Designing a minibinder against farnesyl pyrophosphate synthase

A binder at this site on farnesyl pyrophosphate synthase, from Stomoxys calcitrans, faces two kinds of chemistry. One part of the surface is helical and largely nonpolar, while the part beside it mixes carboxylates with lysines, so a charge placed there can meet both a partner and a rival. The starting design is a 63-residue minibinder that lays two helices across this surface.

Target sequence: MEMGRYFQVQDDYLDCFGDPKITGKIGTDIEENKCSWLAVECMNRANNEQKLTMLECYGKYDPKMIQRVKNLYKSLELPKLYTNYEEIIHTKIKRLISNQTSNDVPCNTLLLMLDNMYQRTH

Starting binder: PLSPSQRRRNARKIKFFKKVYKQQKERFKEEVKNAGKKDIKKITKNFELAVAVLLKEMPEMLQ

Computed backbone of the complex, before any changes:
Amino acid sequence: MEMGRYFQVQDDYLDCFGDPKITGKIGTDIEENKCSWLAVECMNRANNEQKLTMLECYGKYDPKMIQRVKNLYKSLELPKLYTNYEEIIHTKIKRLISNQTSNDVPCNTLLLMLDNMYQRTH
Amino acid sequence: PLSPSQRRRNARKIKFFKKVYKQQKERFKEEVKNAGKKDIKKITKNFELAVAVLLKEMPEMLQ
């Protein structure tokens, strides 16, 4: 379902750029070598030198290498890519829910979930 | 066995569903407060349906 995909992309974004004081945990996707949405979008947009940076630094339990990956994500403007994605997917899902033939309790509950997902920090 | 990353992700998902459940519960309390006696049965059924929707969506988000 589109809502589950949206939640997962948010989760990948928050793992890297979420505030640990708000999210409750420090993210580890980079050093655990996770095929996250951020890693995929990075590789889709990176030039050859940036791809070599990912090869050198990704999946390493070295704070300096982790920070280099985060800096690369920022230089590719992936945080902005995420906020643009969030606007698009939020509008799309809201339209899908509103177009259902039943405007009853299930629709209202799905809209409440969507409202809680939009711009969530945790 | 769940990795540390998977445990943190599950905790965030559980926290999210608890937040939405609390909001549904507050809606339910307000509806009951404003209702006549015969409406309470329908309001309770609607709350149970809302909780069922949340429980249906939770497994898909836990992937």
């Amino acid at each position: 379902m589109e809502m589950g995909r949206y939640f997962q992309v948010q989760d990948d974004y928050l793992d890297c750029f979420g505030d640990p004081k708000i999210t409750g945990k420090i993210g580890t996707d980079i050093e655990e070598n996770k095929c996250s949405w951020l890693a995929v979008e990075c590789m889709n947009r990176a030039n050859n030198e940036q791809k070599l940076t990912m090869l050198e630094c990704y999946g390493k339990y070295d704070p300096k290498m982790i920070q280099r990956v985060k800096n690369l994500y920022k230089s590719l403007e992936l945080p902005k890519l995420y906020t643009n994605y969030e606007e698009i997917i939020h509008t799309k899902i809201k339209r899908l829910i509103s177009n259902q033939t039943s405007n009853d309790v299930p629709c209202n509950t799905l809209l409440l979930m969507l409202d809680n997902m939009y711009q969530r920090t945790h | 066995p769940l990795s540390p990353s998977q445990r943190r992700r599950n905790a965030r998902k559980i926290k999210f569903f608890k937040k939405v459940y609390k909001q549904q519960k507050e809606r339910f309390k307000e509806e009951v407060k404003n209702a006549g006696k015969k409406d309470i049965k329908k309001i309770t059924k609607n709350f149970e349906l809302a909780v069922a929707v949340l429980l249906k969506e939770m497994p898909e988000m836990l992937q």

All structures and binding outcomes here are computed, not measured. Each trial mutates the best binder so far, called the baseline, and only a predicted improvement is carried forward. Mutations always belong to the binder, and target residues are identified as such.

1. R9E reverses a charge on the first helix. R9 forms salt bridges with target D11, D12 and D29 and packs on target D11 and K34, which puts it near the lysine's positive charge. If tested, R9E should come out ahead of the starting design, and it becomes the baseline. E9 forms a salt bridge with target K34, although it lies near the like charge of target D12. Binder R12 gains packing on target D11 and K25, while binder R8 loses its contacts with target K25 and T28. Pairing with the lysine, together with these adjustments, apparently outweighs the lost salt bridges.

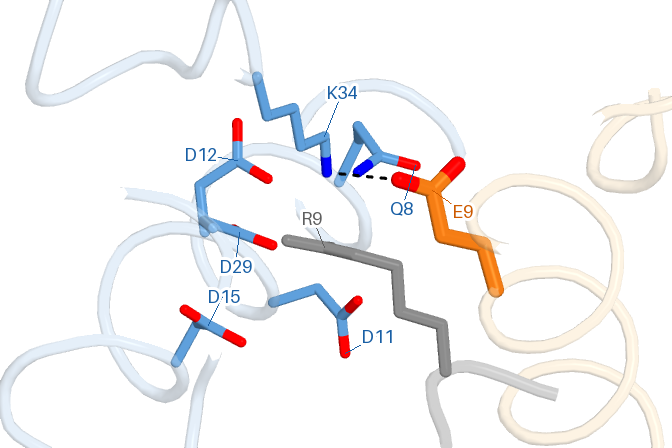
R9E beside target D11, D12, D29 and K34, with the old side chain gray, the new one orange and target residues blue. These views use one predicted model apiece and draw its polar contacts as dashes; the text counts only contacts that most of the models share.

2. R12Y/Q24H/L54T changes both helices. R12 pairs with target D11 and packs on target K25, Q24 hydrogen-bonds to target T109 and touches target L112, and L54 rests on target T109 and M113. The modelled complex is likely far looser than the baseline's. No reliable binding arrangement emerges. Removing a charge and shrinking a nonpolar side chain could both matter, but the effects cannot be separated.

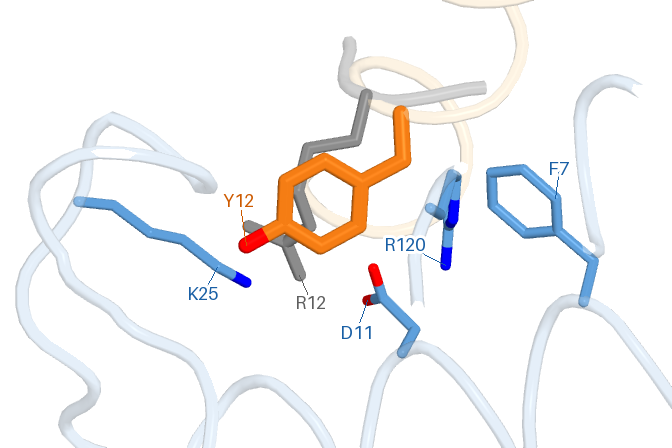
R12Y overlaid on the baseline pose, near target F7, D11 and K25.

3. E9M/R12L/K19H replaces three charged residues on the first helix. E9 and R12 pair with target K34 and D11, respectively, while K19 only grazes target N116. Predicted affinity turns out much lower. The binder adopts a different pose, with M9 on target K51 and L12 among target N48, K51, L52 and L55. The two salt bridges may help locate the helix, although no single mutation can be blamed.

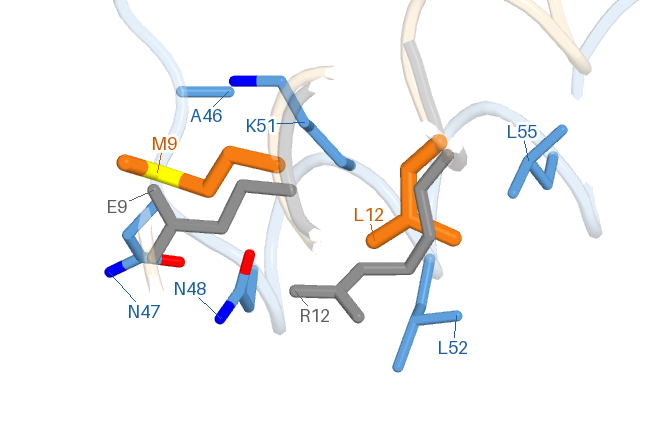
R12L and E9M near target N48, K51, L52 and L55, with the baseline binder overlaid on the variant's pose.

4. M61F puts an aromatic ring on the second helix, where methionine packs on target G4, F7 and M117. The predicted effect is that binding gets much weaker. The model finds no convincing pose, so there are no new contacts to explain the result.

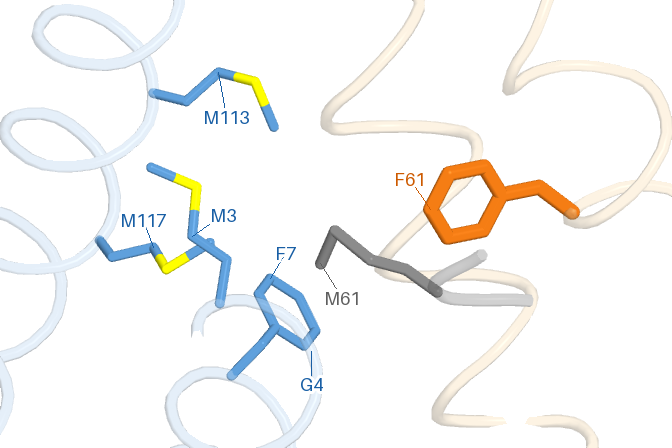
M61F overlaid on the baseline pose, among target M3, G4, F7, M113 and M117.

5. K45A/E48K/M61F combines the same ring with two more changes on the second helix. Neither K45 nor E48 touches the target consistently, and M61 lies on target G4, F7 and M117. Predicted affinity improves over the baseline, and all three mutations are carried forward. F61 keeps the methionine's partners and adds target M3 and M113, while binder L49 gains packing on target V105 and P106. A45 and K48 make no lasting contact, yet comparison with trial 4 shows that one or both change how the ring fares. An influence on the helix itself is possible, but the contacts do not reveal the cause.

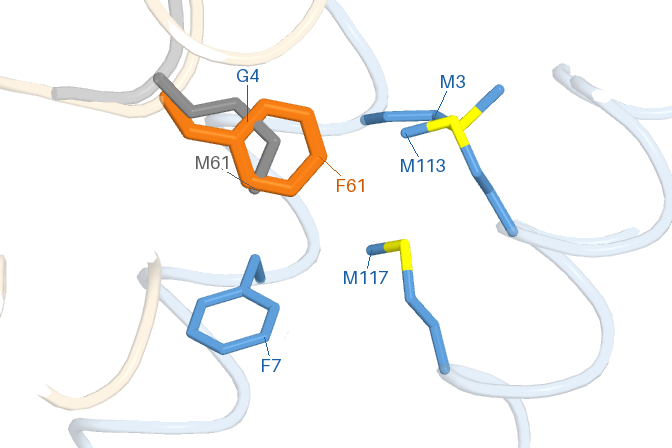
M61F among target M3, G4, F7, M113 and M117.

6. E9L substitutes a nonpolar side chain for the glutamate, which pairs with target K34 and lies near target D11 and D12. The computed result is a loss of binding. L9 packs on target F7, Q8 and D11, but the salt bridge disappears, as do binder K13's hydrogen bond to target Q8 and binder F61's contact with target M113. As in trial 1, the residue that can pair with the lysine does better, suggesting that charge matters more here than added packing.

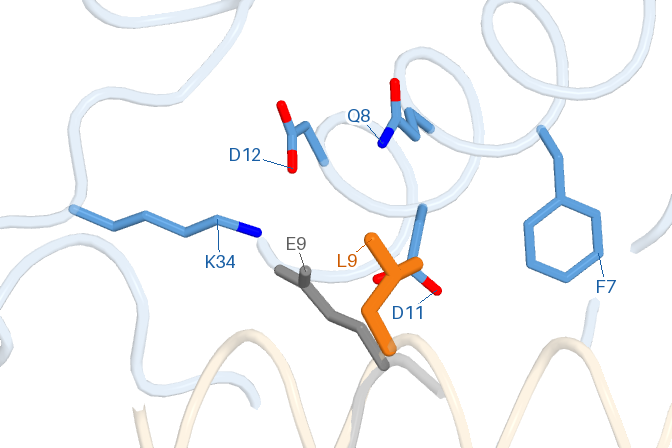
E9L near target F7, Q8, D11, D12 and K34.

7. E57Y enlarges a second-helix residue that packs on target L110 and M113. The variant is expected to fall behind the baseline. Y57 keeps target L110 and reaches target M1, but leaves target M113. Although glutamate is charged, its methylene groups can pack on nonpolar neighbors, and it may fit between these two better than a rigid ring does.

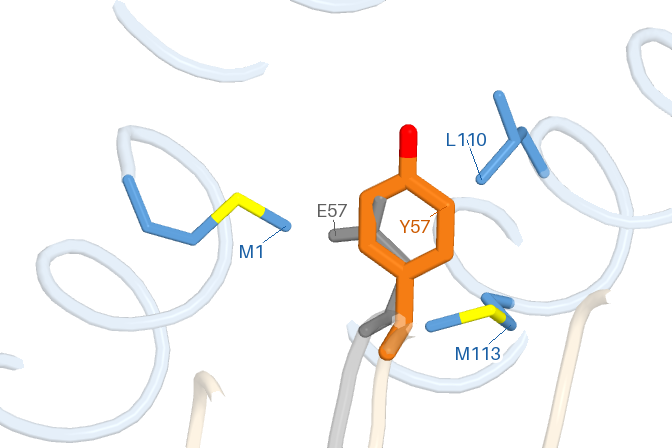
E57Y beside target M1, L110 and M113.

8. E60Q neutralizes a residue that only brushes target M1 and G4. The modelled complex is about as tight as before, and the baseline keeps E60. Q60 still skims target M1, and binder E9 now lies near the like charge of target D29. Position 60 is probably too peripheral for its charge to count for much.

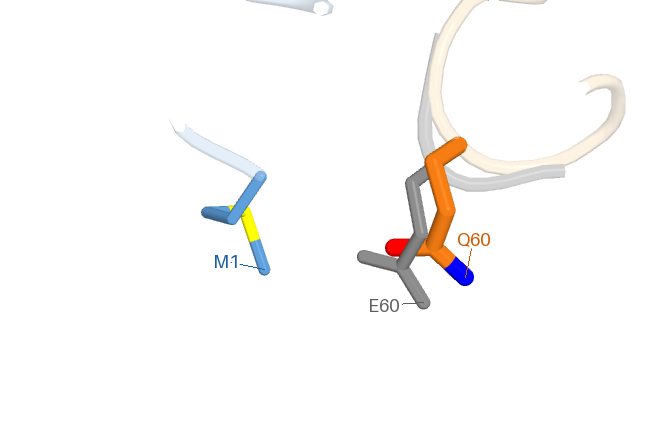
E60Q beside target M1.

9. K18A shortens a first-helix lysine that has no consistent contact with the target. Predicted affinity turns out far lower, and the binder has no dependable pose. Interface contacts do not explain this. The lysine might support the binder's own structure or charge balance, but that is conjecture.

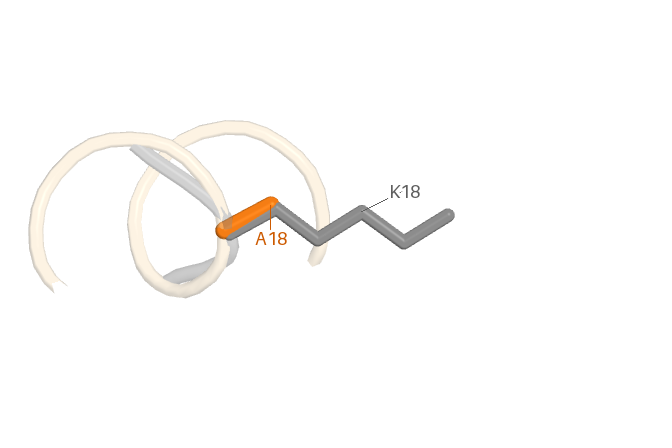
K18A overlaid on the baseline pose, with no target residue close enough to be drawn.

10. F61Q places a polar amide where the ring contacts target M3, G4, F7, M113 and M117. The predicted effect is much weaker binding. Q61 has no stable contact with the target. Binder V20 also loses target M113, and the hydrogen bond to target Q8 passes from binder K13 to E9. In this background the ring appears to anchor the second helix on a nonpolar patch that offers an amide little.

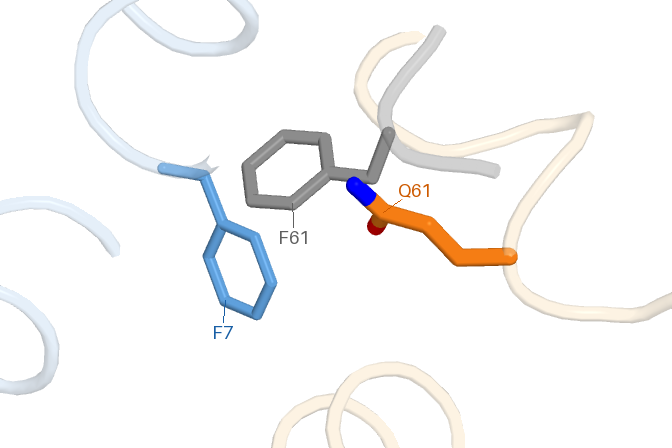
F61Q near target F7, with the baseline binder overlaid on the variant's pose.

11. E57L offers a branched hydrocarbon in place of the glutamate lying on target L110 and M113. Computed affinity is greatly diminished. L57 touches target M1 and M113 but loses target L110, as does binder V53. Tyrosine and leucine each keep only one of the glutamate's two partners, which suggests that shape and reach matter more here than hydrophobicity.

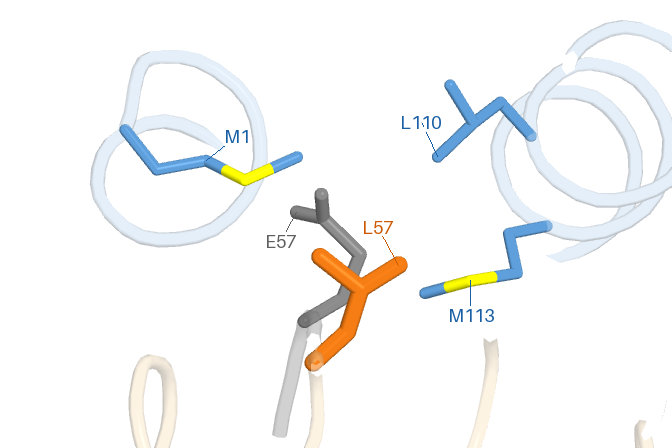
E57L beside target M1, L110 and M113.

12. S5R/F17M/E57D alters three positions. S5 lightly touches target E32 and K34, F17 packs on target M113, and E57 spans target L110 and M113. The prediction is a loss of binding. R5 gains a salt bridge and a backbone hydrogen bond with target E32, and M17 keeps target M113. The shorter D57, however, packs only on target M1, while binder F16 loses target M113 and binder F61 loses target M3. The new polar contacts seem not to repay the lost packing, though no mutation is isolated.

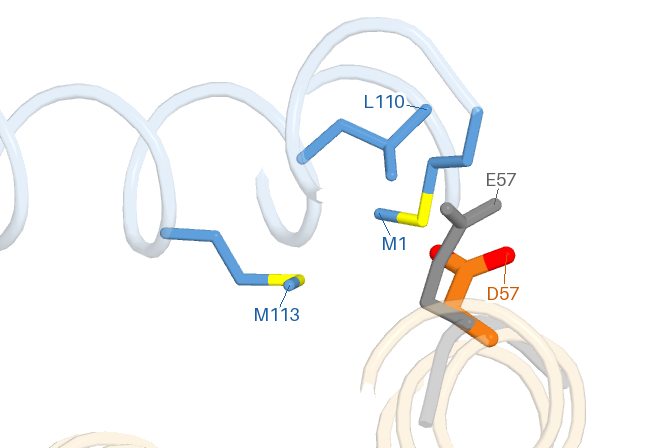
E57D beside target M1, L110 and M113.

13. K13V replaces a first-helix lysine that packs on target F7 and hydrogen-bonds to target Q8. The variant is expected to come out ahead, and it becomes the baseline. V13 gives up the hydrogen bond but stays on target F7. A compact nonpolar group probably covers the ring at less cost than a flexible, charged one, and an exposed hydrogen bond may be worth little when water can replace it.

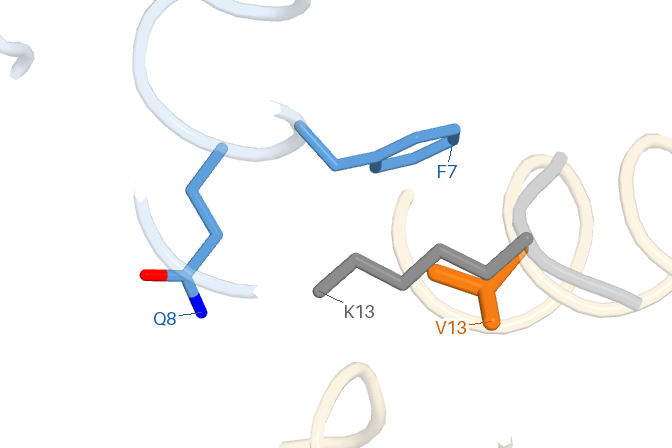
K13V next to target F7 and Q8.

14. R12K exchanges one positive side chain for another. R12 forms a salt bridge with target D11 and packs on both target D11 and K25, despite the lysine's like charge. The modelled complex is likely looser than the baseline's. K12 keeps the salt bridge and stays near target K25 but no longer packs on it, and binder A50 loses target T109. Arginine's broad guanidinium group seems to supply contact that charge alone cannot.

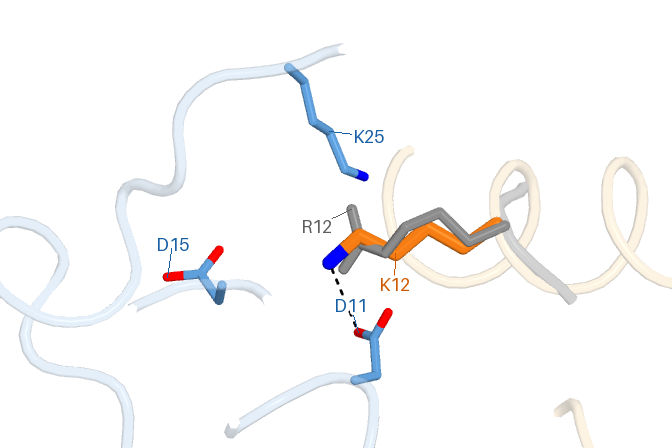
R12K near target D11, D15 and K25.

15. V13F/V20W/L54F installs three aromatic residues. V13 touches target F7, V20 sits against target L112, M113 and N116, and L54 lies on target T109 and M113. Predicted affinity turns out much lower. No trustworthy pose is found. Crowding at already occupied positions is plausible, but which ring is responsible remains unknown.

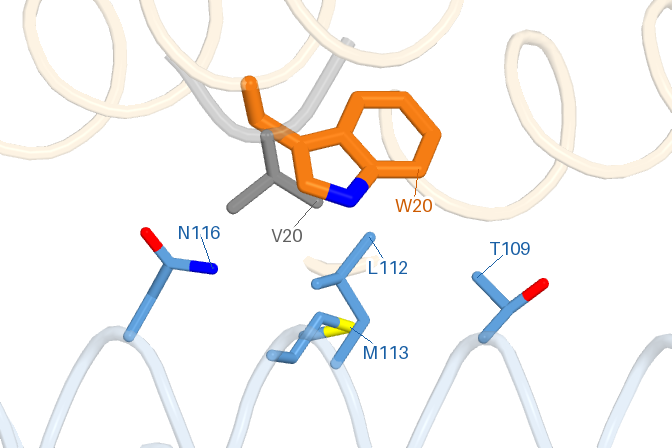
V20W overlaid on the baseline pose, near target T109, L112, M113 and N116.

16. E9Y/Q24V/F61K changes three widely spaced contacts. E9 pairs with target K34, Q24 hydrogen-bonds to target T109 and packs on target L112, and F61 covers the patch around target F7 and M117. Binding is predicted to get weaker. Y9 packs on target F7, Q8 and D11 without a salt bridge, V24 scarcely reaches target L112, and K61 makes no persistent contact. Binder R8 regains its hydrogen bond to target T28. The result agrees with trials 6 and 10, although each mutation's share is unknown.

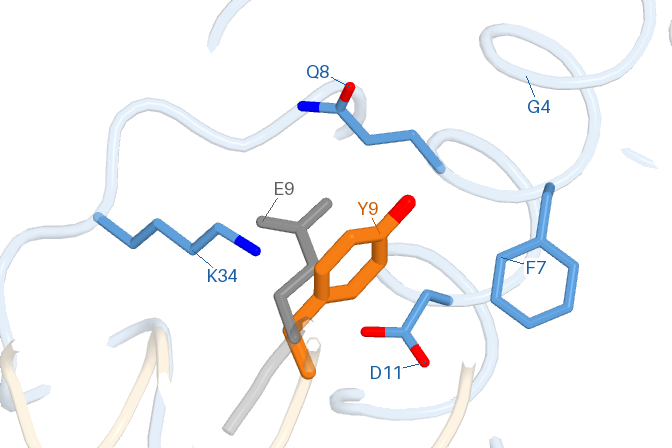
E9Y near target G4, F7, Q8, D11 and K34.

17. A50L enlarges a second-helix alanine that packs on target T109. Computed affinity is sharply diminished. Despite its size, L50 makes only glancing contact with target T109. The helix probably approaches closely here, leaving room for a methyl group but no good place for leucine.

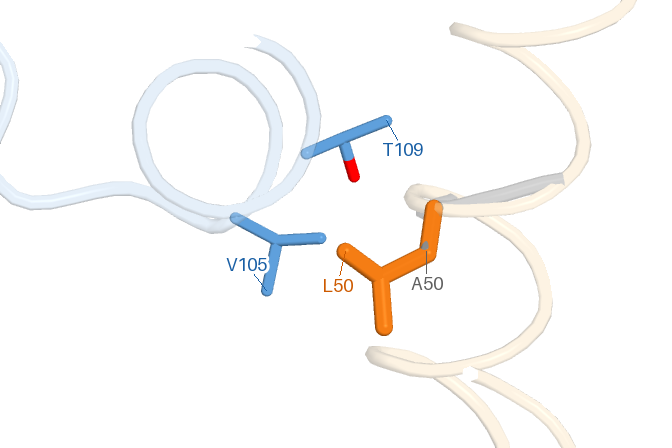
A50L near target V105 and T109.

The best design overall comes from trial 13 and carries R9E/K13V/K45A/E48K/M61F. It is predicted to bind far better than the starting design, and its interface is modelled with confidence.

Final binder: PLSPSQRRENARVIKFFKKVYKQQKERFKEEVKNAGKKDIKKITANFKLAVAVLLKEMPEFLQ

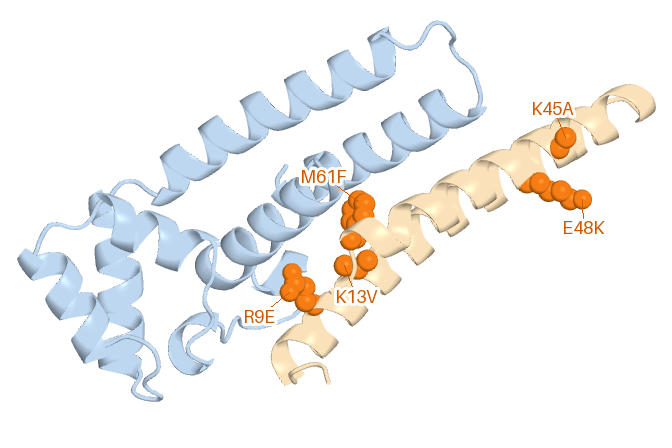
The final complex, with the target pale blue, the binder pale orange and side chains that differ from the start as orange spheres.

At the charged part of this target, the predictions favor glutamate at binder position 9 to pair with target K34, and arginine at 12 to pair with target D11 and pack on target K25. Beside target F7, they favor valine over lysine at 13.

On the nonpolar surface, they favor a small residue at 50 against target T109, and glutamate at 57, where it reaches both target L110 and M113. Phenylalanine at 61 is favored on the patch around target F7 and M117, but only in the company of K45A/E48K. Binder F16, F17, V20, V53 and L54 supply further packing along target residues 106 to 117, and Q23 and Q24 hydrogen-bond to target N116 and T109, though none of these is varied alone.

The predictions discourage trading the salt bridges at 9 and 12 for nonpolar contact, putting a polar residue at 61, and adding bulk at 50 or 57. They also favor keeping K18, since even a residue that makes no steady contact with the target can affect the modelled complex.